# Nanobody mutations against an XRE family transcriptional regulator from Eubacteriales

Target sequence: MIELGEKLKALRTENHLRQDQVARLVNVEKSSISMYETGMRQPSYTTLVRLADVFNVTTDYLLGRKNSSPLDLSGLTAAEAEMINQLVASMTDKNRKLEELKR

Starting nanobody, numbered sequentially along the chain: QVQLVESGGGLVQAGGSLRLSCAASGSDFSRYVKGWYRQAPGKQRELVAAILRLGHTSYADSVKGRFTISRDNAKNTVYLQMNSLKPGDTAVYYCNLFRIVLMKLDDYWGQGTQVTVSS

This is the structural model for those sequences.
Amino acid sequence: MIELGEKLKALRTENHLRQDQVARLVNVEKSSISMYETGMRQPSYTTLVRLADVFNVTTDYLLGRKNSSPLDLSGLTAAEAEMINQLVASMTDKNRKLEELKR
Amino acid sequence: QVQLVESGGGLVQAGGSLRLSCAASGSDFSRYVKGWYRQAPGKQRELVAAILRLGHTSYADSVKGRFTISRDNAKNTVYLQMNSLKPGDTAVYYCNLFRIVLMKLDDYWGQGTQVTVSS
Repeated sequence: MIELGEKLKALRTENHLRQDQVARLVNVEKSSISMYETGMRQPSYTTLVRLADVFNVTTDYLLGRKNSSPLDLSGLTAAEAEMINQLVASMTDKNRKLEELKR
Repeated sequence: QVQLVESGGGLVQAGGSLRLSCAASGSDFSRYVKGWYRQAPGKQRELVAAILRLGHTSYADSVKGRFTISRDNAKNTVYLQMNSLKPGDTAVYYCNLFRIVLMKLDDYWGQGTQVTVSS
């Protein structure tokens, strides 16, 4: 809730965008952006999707479900996606084993 | 890098129509937010229309119902259809492509095309 508003404000200010510029891009009033950023109002699901589009992040990132920048895999074939999944699994397992050795 | 070339501007009588085009080169066009902005003499540049990556469109109140933004991802081109033009639409129109990559704004602007609407 407040985490979403803080992320929106950080994304906007880091990129030197005004609240009115963001509001126009996602078709809401400037006051709505201000309310989202302070947590006084939550965006509708459609507005959330448009905000994610503008800032080039996933909705999961905005909602705090994952803290990493998302990779866009939508352009991959199924075979390519499987190769990426296997690579991610291998690297994740290596990193976990390295952390265990530090203990 | 992205280069943008606007075309389709010119002089038109009030009530007329123009279609602006903006051709992009050297980029992954589909991943940008596309927009048309305008700037009249002595005024600040304002957003006229935008189309998001997923297809959502938005418009300035002053042009709603008269202007339509569209894109052709295969041709790397964004369009602005301007109908029922008014003298108040007179401005330099700029094409803009932007996206945020790793929390940094990556944006590109055309050189602008003049639109003049006579009364």

All structures and binding effects here were predicted by computation, and none was measured experimentally.

## CDR2 and CDR3 along the target's helices

Round 1 gave the binder serine in place of Arg31, phenylalanine in place of Leu54 and leucine in place of Met103, and it ended up weaker in prediction. Position 31 had no stable contact either way, and Phe54 kept the backbone hydrogen bond to target Asp53 while adding packing. Leu103 only grazed target Leu11, which methionine had packed against, a possible source of the loss.

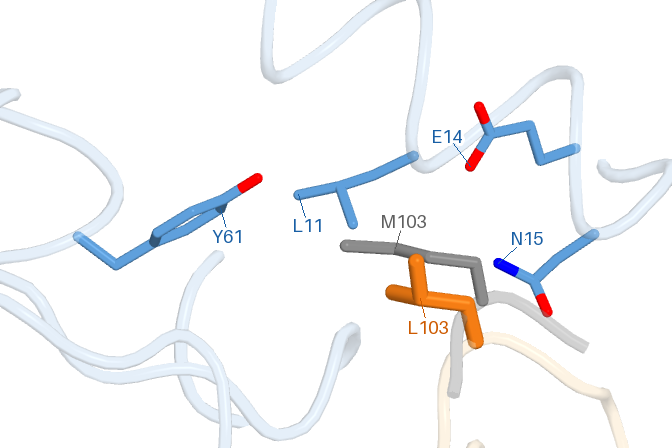
Leucine in place of Met103 near target Leu11 and Asn15, with the old side chain gray, the new one orange and target residues blue. The close-ups each come from a single predicted structure, whose polar contacts are dashed; only those that persist from model to model count as bonds in the text.

In round 2, the variant with proline in place of Leu52, methionine in place of Arg53 and aspartate in place of Lys104 was a far weaker predicted binder. It could not be placed reliably on the target. Leu52 had packed against target Arg50, Asp53 and Val54, and binder Arg53 had formed a salt bridge with that aspartate, which uncharged methionine could not reproduce.

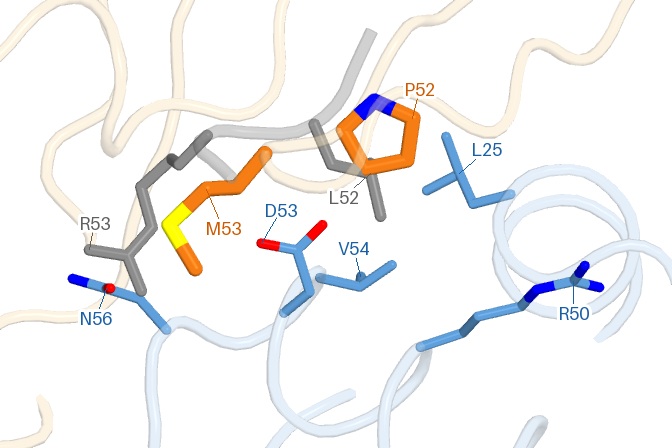
Methionine in place of Arg53 and proline in place of Leu52, with target Arg50, Asp53 and Val54.

The effect of round 3, threonine in place of Leu54 and valine in place of Ile100, was that predicted binding became much weaker. No trustworthy pose emerged. Ile100 had rested against target Asn15 and Phe55, with a backbone hydrogen bond to target Asn56. The shorter valine may have filled that space poorly, though threonine could equally have been responsible.

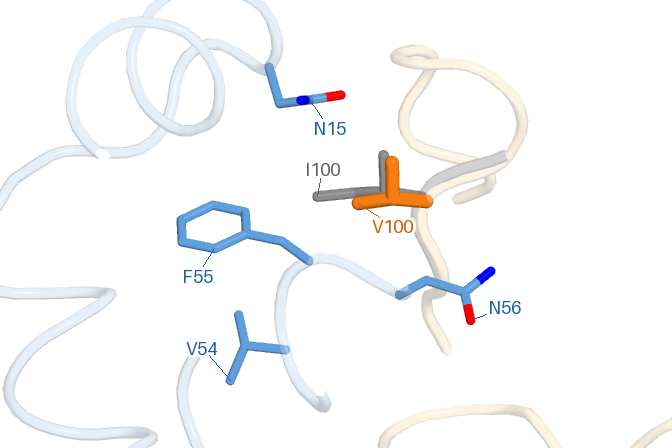
Valine in place of Ile100, overlaid on the earlier pose beside target Asn15, Phe55 and Asn56.

Round 4 brought glutamine in place of Tyr59, leucine in place of Phe98 and leucine in place of Lys104; relative to the baseline, still the starting design, predicted binding deteriorated. Phe98 had covered target Leu25 and Val54, whereas the smaller leucine only brushed Leu25. The other two positions had made marginal contacts, so lost hydrophobic packing was a plausible explanation.

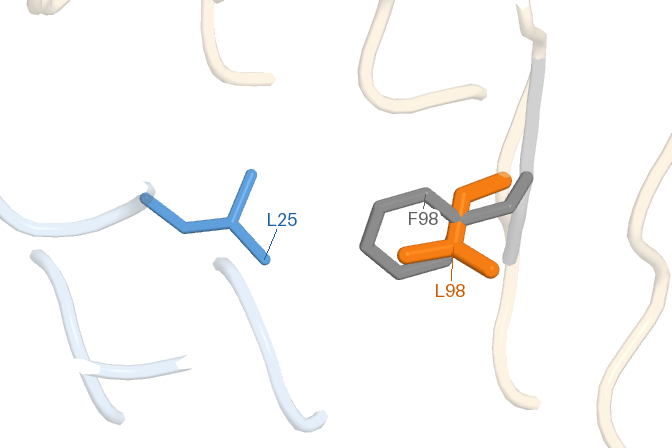
Leucine in place of Phe98 beside target Leu25, with the old binder overlaid on the new pose.

In round 5, threonine in place of Arg31, isoleucine in place of Leu54 and threonine in place of Ile100 seemed to hurt modelled binding. Ile54 packed against target Val49, Arg50 and Asp53 but lost the backbone hydrogen bond. Thr100 traded packing on target Asn15 and Phe55 for a hydrogen bond to the Phe55 backbone. The new contacts apparently did not repay those lost.

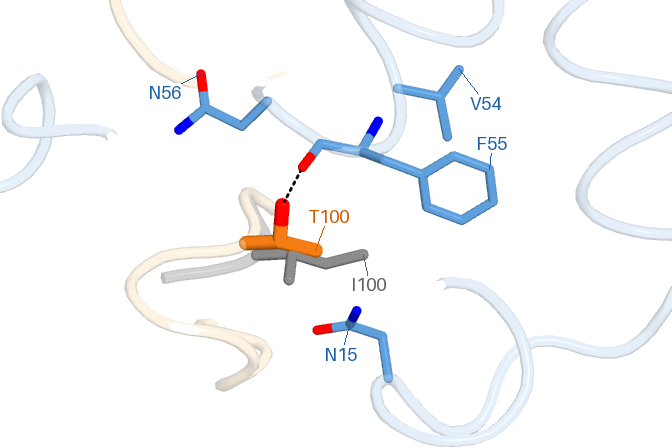
Threonine in place of Ile100 near target Asn15, Phe55 and Asn56, with the old binder overlaid on the new pose.

Introduced together in round 6, tyrosine in place of Leu54, aspartate in place of Ser58 and tryptophan in place of Phe98 severely impaired predicted binding. The binding mode became uncertain. Ser58 had hydrogen-bonded to the backbone of target Arg24, and aspartate, normally unable to donate a hydrogen bond, may have suited that spot poorly. Either bulky ring could also have interfered.

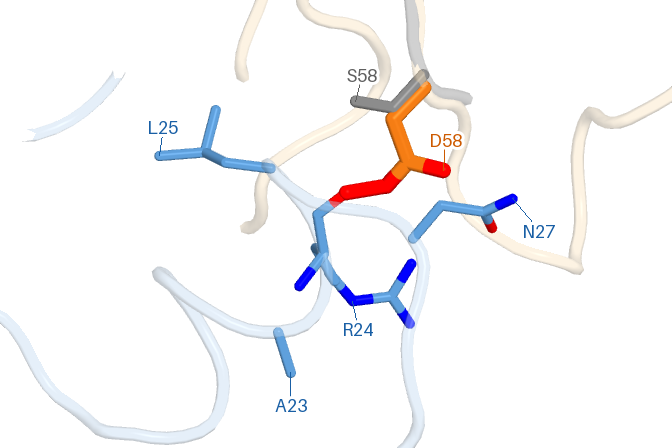
Aspartate in place of Ser58, with target Arg24, Leu25 and Asn27.

With lysine in place of Arg31, threonine in place of Val33 and asparagine in place of His56, the round 7 binder came out weaker in prediction. Asn56 of the binder still packed on target Arg50 but lacked histidine's hydrogen bond, and packing on target Asp53 shifted from binder Arg53 to Leu54. Lys31 and Thr33 hardly reached the target. No single cause stood out.

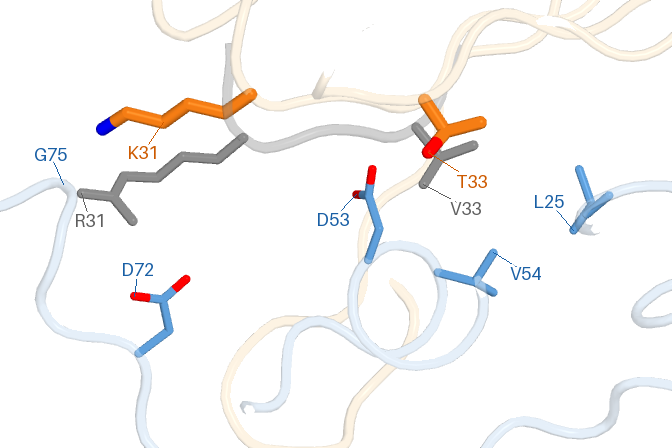
Lysine in place of Arg31 and threonine in place of Val33, with target Leu25, Asp53 and Gly75.

## The loops around target Asn15, Arg50 and Asp53

The round 8 variant, with glycine in place of Met103 and arginine in place of Leu105, was a stronger predicted binder. Arg105 kept the backbone hydrogen bond to target Asn15, packed against it and added hydrogen bonds to the backbone of target Asn15 and His16. Arginine's long reach and donor groups suit exposed carbonyls. This may have outweighed the packing lost between position 103 and target Leu11, and between binder Phe98 and target Leu25. Both mutations entered the baseline.

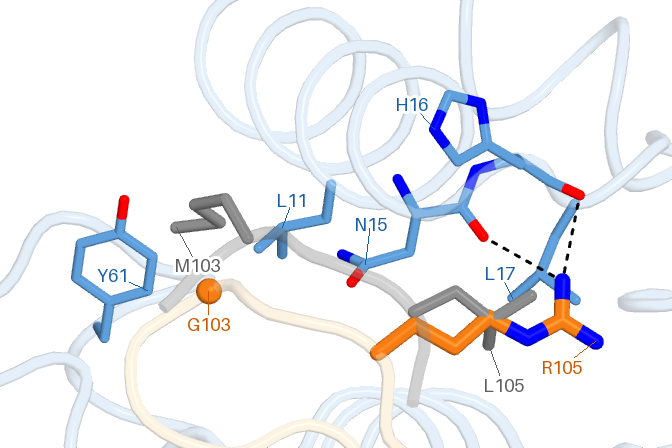
Arginine in place of Leu105 and glycine in place of Met103, with target Leu11, Asn15, His16 and Leu17.

Round 9, with glutamine in place of Arg31, aspartate in place of His56 and glutamate in place of Asp107, was expected to make binding neither appreciably stronger nor weaker. Gln31 preserved a hydrogen bond that Arg31 now made to the backbone of target Gly75, and position 107 had no lasting contact. Asp56 lost the hydrogen bond to target Arg50 and lay near the like-charged target Asp53, yet no net cost appeared. The baseline stayed.

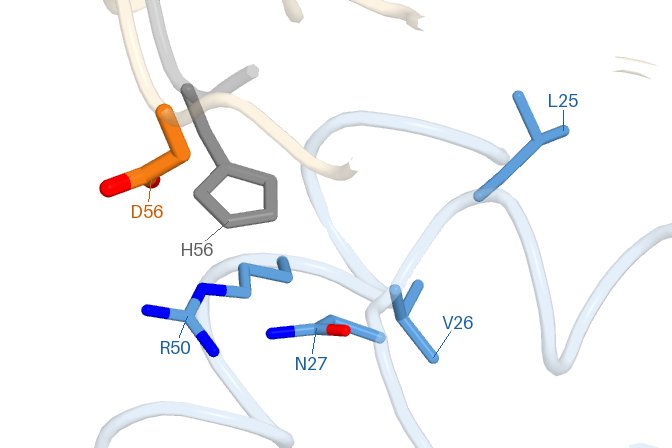
Aspartate in place of His56, with target Val26, Asn27 and Arg50.

Round 10 tested tyrosine in place of His56, lysine in place of Tyr59 and arginine in place of Lys104, and predicted binding improved. Tyr56 gave up the hydrogen bond to target Arg50 but spread its larger ring across target Val26, Asn27 and Arg50. Lys59 lost a backbone hydrogen bond to target Arg24, while Arg104 stayed peripheral. Elsewhere, Ser58 gained a hydrogen bond to the target Leu25 backbone, Phe98 regained its packing on Leu25, and Arg105 settled against target Leu17. Broader packing probably helped, and all three mutations were carried forward.

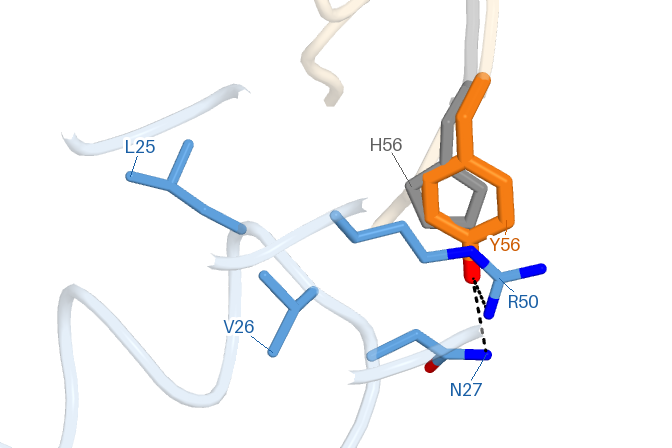
Tyrosine in place of His56, with target Val26, Asn27 and Arg50.

In round 11, glutamate in place of Arg31, glycine in place of Leu54 and glutamine in place of Leu102 seemed to help modelled binding. The contacts did not explain why. Glu31 lost the hydrogen bond to target Gly75, Gln102 lost a faint touch on target Leu71, and Gly54 simply kept the backbone hydrogen bond to target Asp53. Glycine's flexibility may have eased the turn. This variant became the baseline.

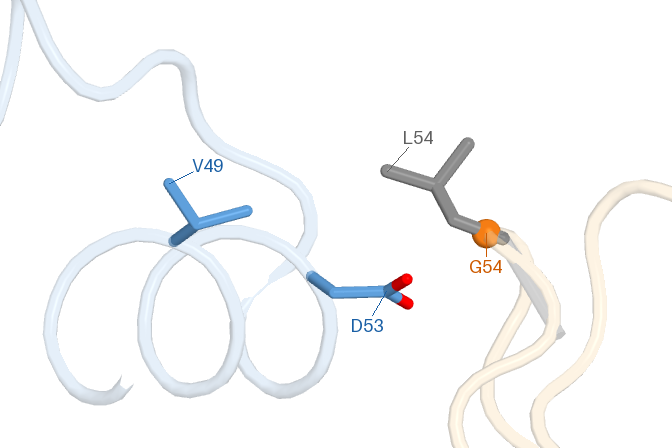
Glycine in place of Leu54, with target Val49 and Asp53.

## The CDR2 face and Phe98

In round 12, alanine in place of Arg53 and glutamine in place of Tyr56 sharply impaired predicted binding. Arg53 had held target Asp53 through a salt bridge, a backbone hydrogen bond and packing, and had also leaned on target Asn56. Alanine retained only a glancing contact with Asp53. Gln56 hydrogen-bonded to target Arg50 but left Val26 uncovered.

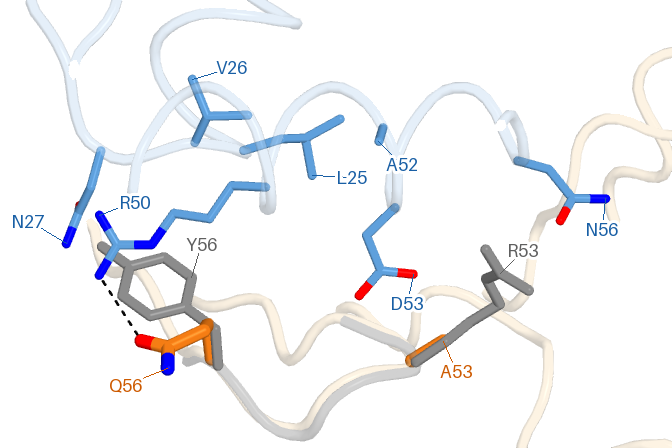
Alanine in place of Arg53 and glutamine in place of Tyr56, with target Val26, Arg50, Asp53 and Asn56.

Given tyrosine in place of Gly54, glutamine in place of Tyr56 and histidine in place of Arg104, the round 13 binder ended up weaker in prediction. Tyr54 kept the backbone hydrogen bond, His104 remained marginal, and Ser58 gained packing on target Asn27. Gln56 again exchanged packing on target Val26 for a hydrogen bond to Arg50. The milder decline here suggested that losing Arg53 had mattered in round 12.

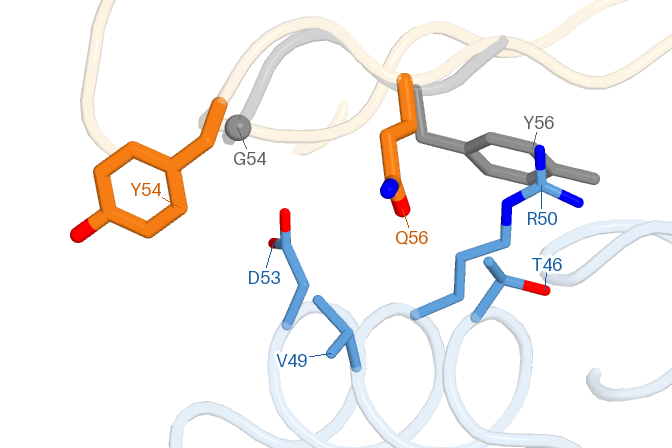
Glutamine in place of Tyr56 and tyrosine in place of Gly54 near target Arg50 and Asp53, with the old binder overlaid on the new pose.

Round 14 combined threonine in place of Leu52, glutamine in place of Tyr56 and valine in place of Ser58, giving a much weaker predicted binder. Its position on the target was unresolved. Threonine offered less hydrophobic surface to target Val54, and valine lacked the hydroxyl for bonding to the backbone of target Arg24 and Leu25. Gln56 had twice allowed a pose, so suspicion fell on these two.

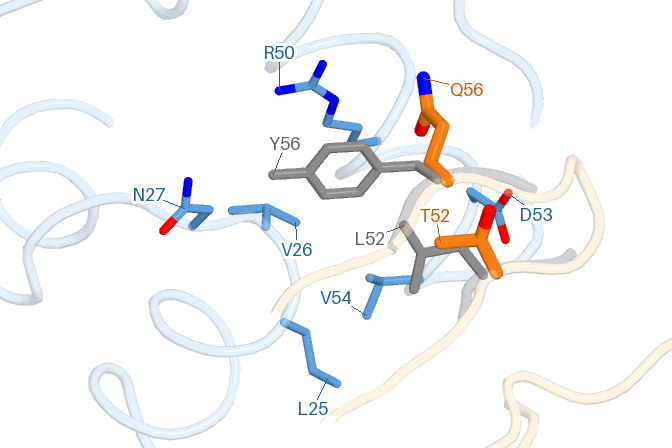
Glutamine in place of Tyr56 and threonine in place of Leu52, overlaid on the earlier pose near target Val26, Arg50 and Val54.

The effect of round 15, leucine in place of Tyr56, asparagine in place of Ser58 and glycine in place of Phe98, was far weaker modelled binding. No dependable complex was obtained. The mutations removed the rings covering target Val26, Arg50 and Leu25 and enlarged the small hydrogen-bonding residue at 58, so their effects could not be separated.

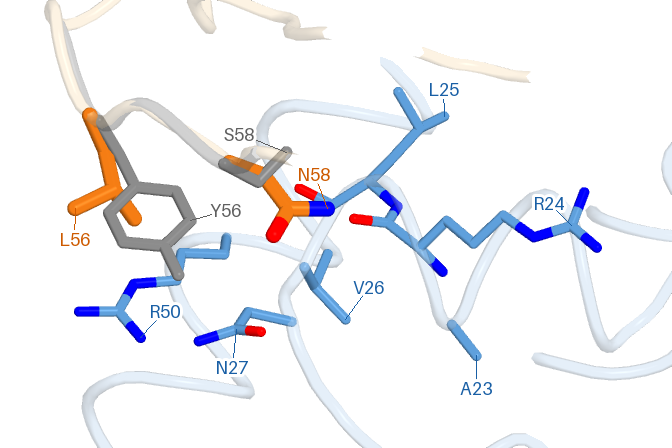
Asparagine in place of Ser58 and leucine in place of Tyr56, overlaid on the earlier pose near target Arg24, Leu25, Val26 and Arg50.

Round 16 introduced tyrosine in place of Arg53, arginine in place of Gly54 and methionine in place of Phe98; against the baseline, predicted binding deteriorated greatly. Arg54 took over the salt bridge to target Asp53, but both positions lost their backbone hydrogen bonds to it. Met98 only skimmed target Leu25 and Val54. Moving the charge one residue along apparently could not make up for these losses.

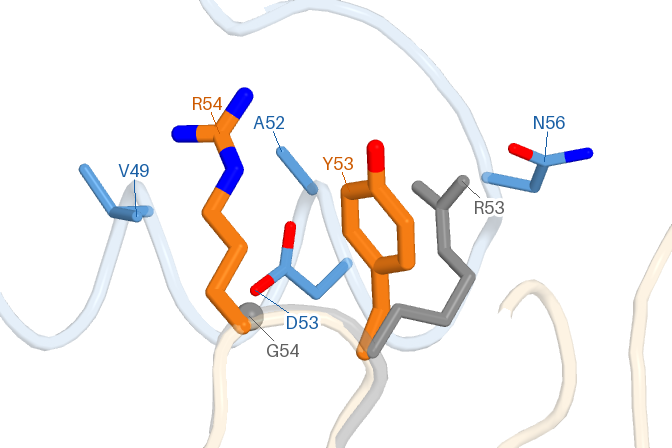
Tyrosine in place of Arg53 and arginine in place of Gly54, with target Asp53 and Asn56.

## What the target wants from a binder

The best design was the round 11 baseline, which combined the mutations of rounds 8, 10 and 11. It had a confidently modelled interface and far stronger predicted binding than the start.

Final sequence: QVQLVESGGGLVQAGGSLRLSCAASGSDFSEYVKGWYRQAPGKQRELVAAILRGGYTSKADSVKGRFTISRDNAKNTVYLQMNSLKPGDTAVYYCNLFRIVQGRRDDYWGQGTQVTVSS

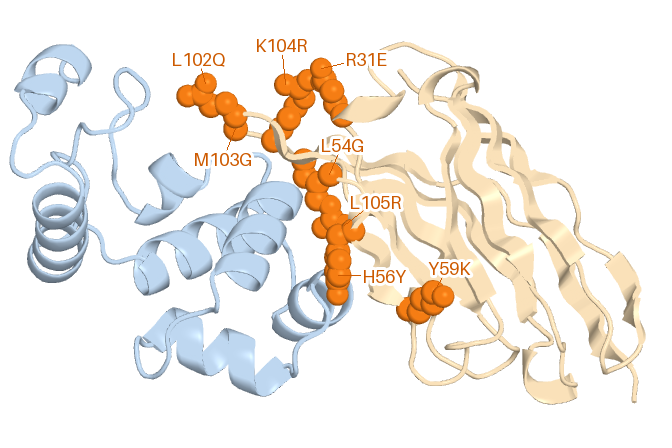
The final complex, with the target pale blue, the binder pale orange and side chains differing from the start as orange spheres.

No mutation was tested alone, so individual preferences remained inferences. The predictions favored a CDR2 built around target Asp53, with arginine at binder position 53 for the salt bridge and glycine at 54, both making backbone hydrogen bonds.

They also favored hydrophobic or aromatic binder residues nearby: Leu52 against target Arg50 and Val54, Tyr56 across Val26 and Arg50, Phe98 on Leu25, and Ile100 against Asn15 and Phe55. Framework Leu47 packed on target Arg24 but was never varied. Exposed target backbone suited hydrogen-bond donors, with the small Ser58 at Arg24 and Leu25 and the long Arg105 at Asn15 and His16.

The predictions argued against removing or moving the charge at 53, replacing Ser58 or Phe98, shrinking Leu52 or Ile100, and trading the Tyr56 ring for glutamine's hydrogen bond.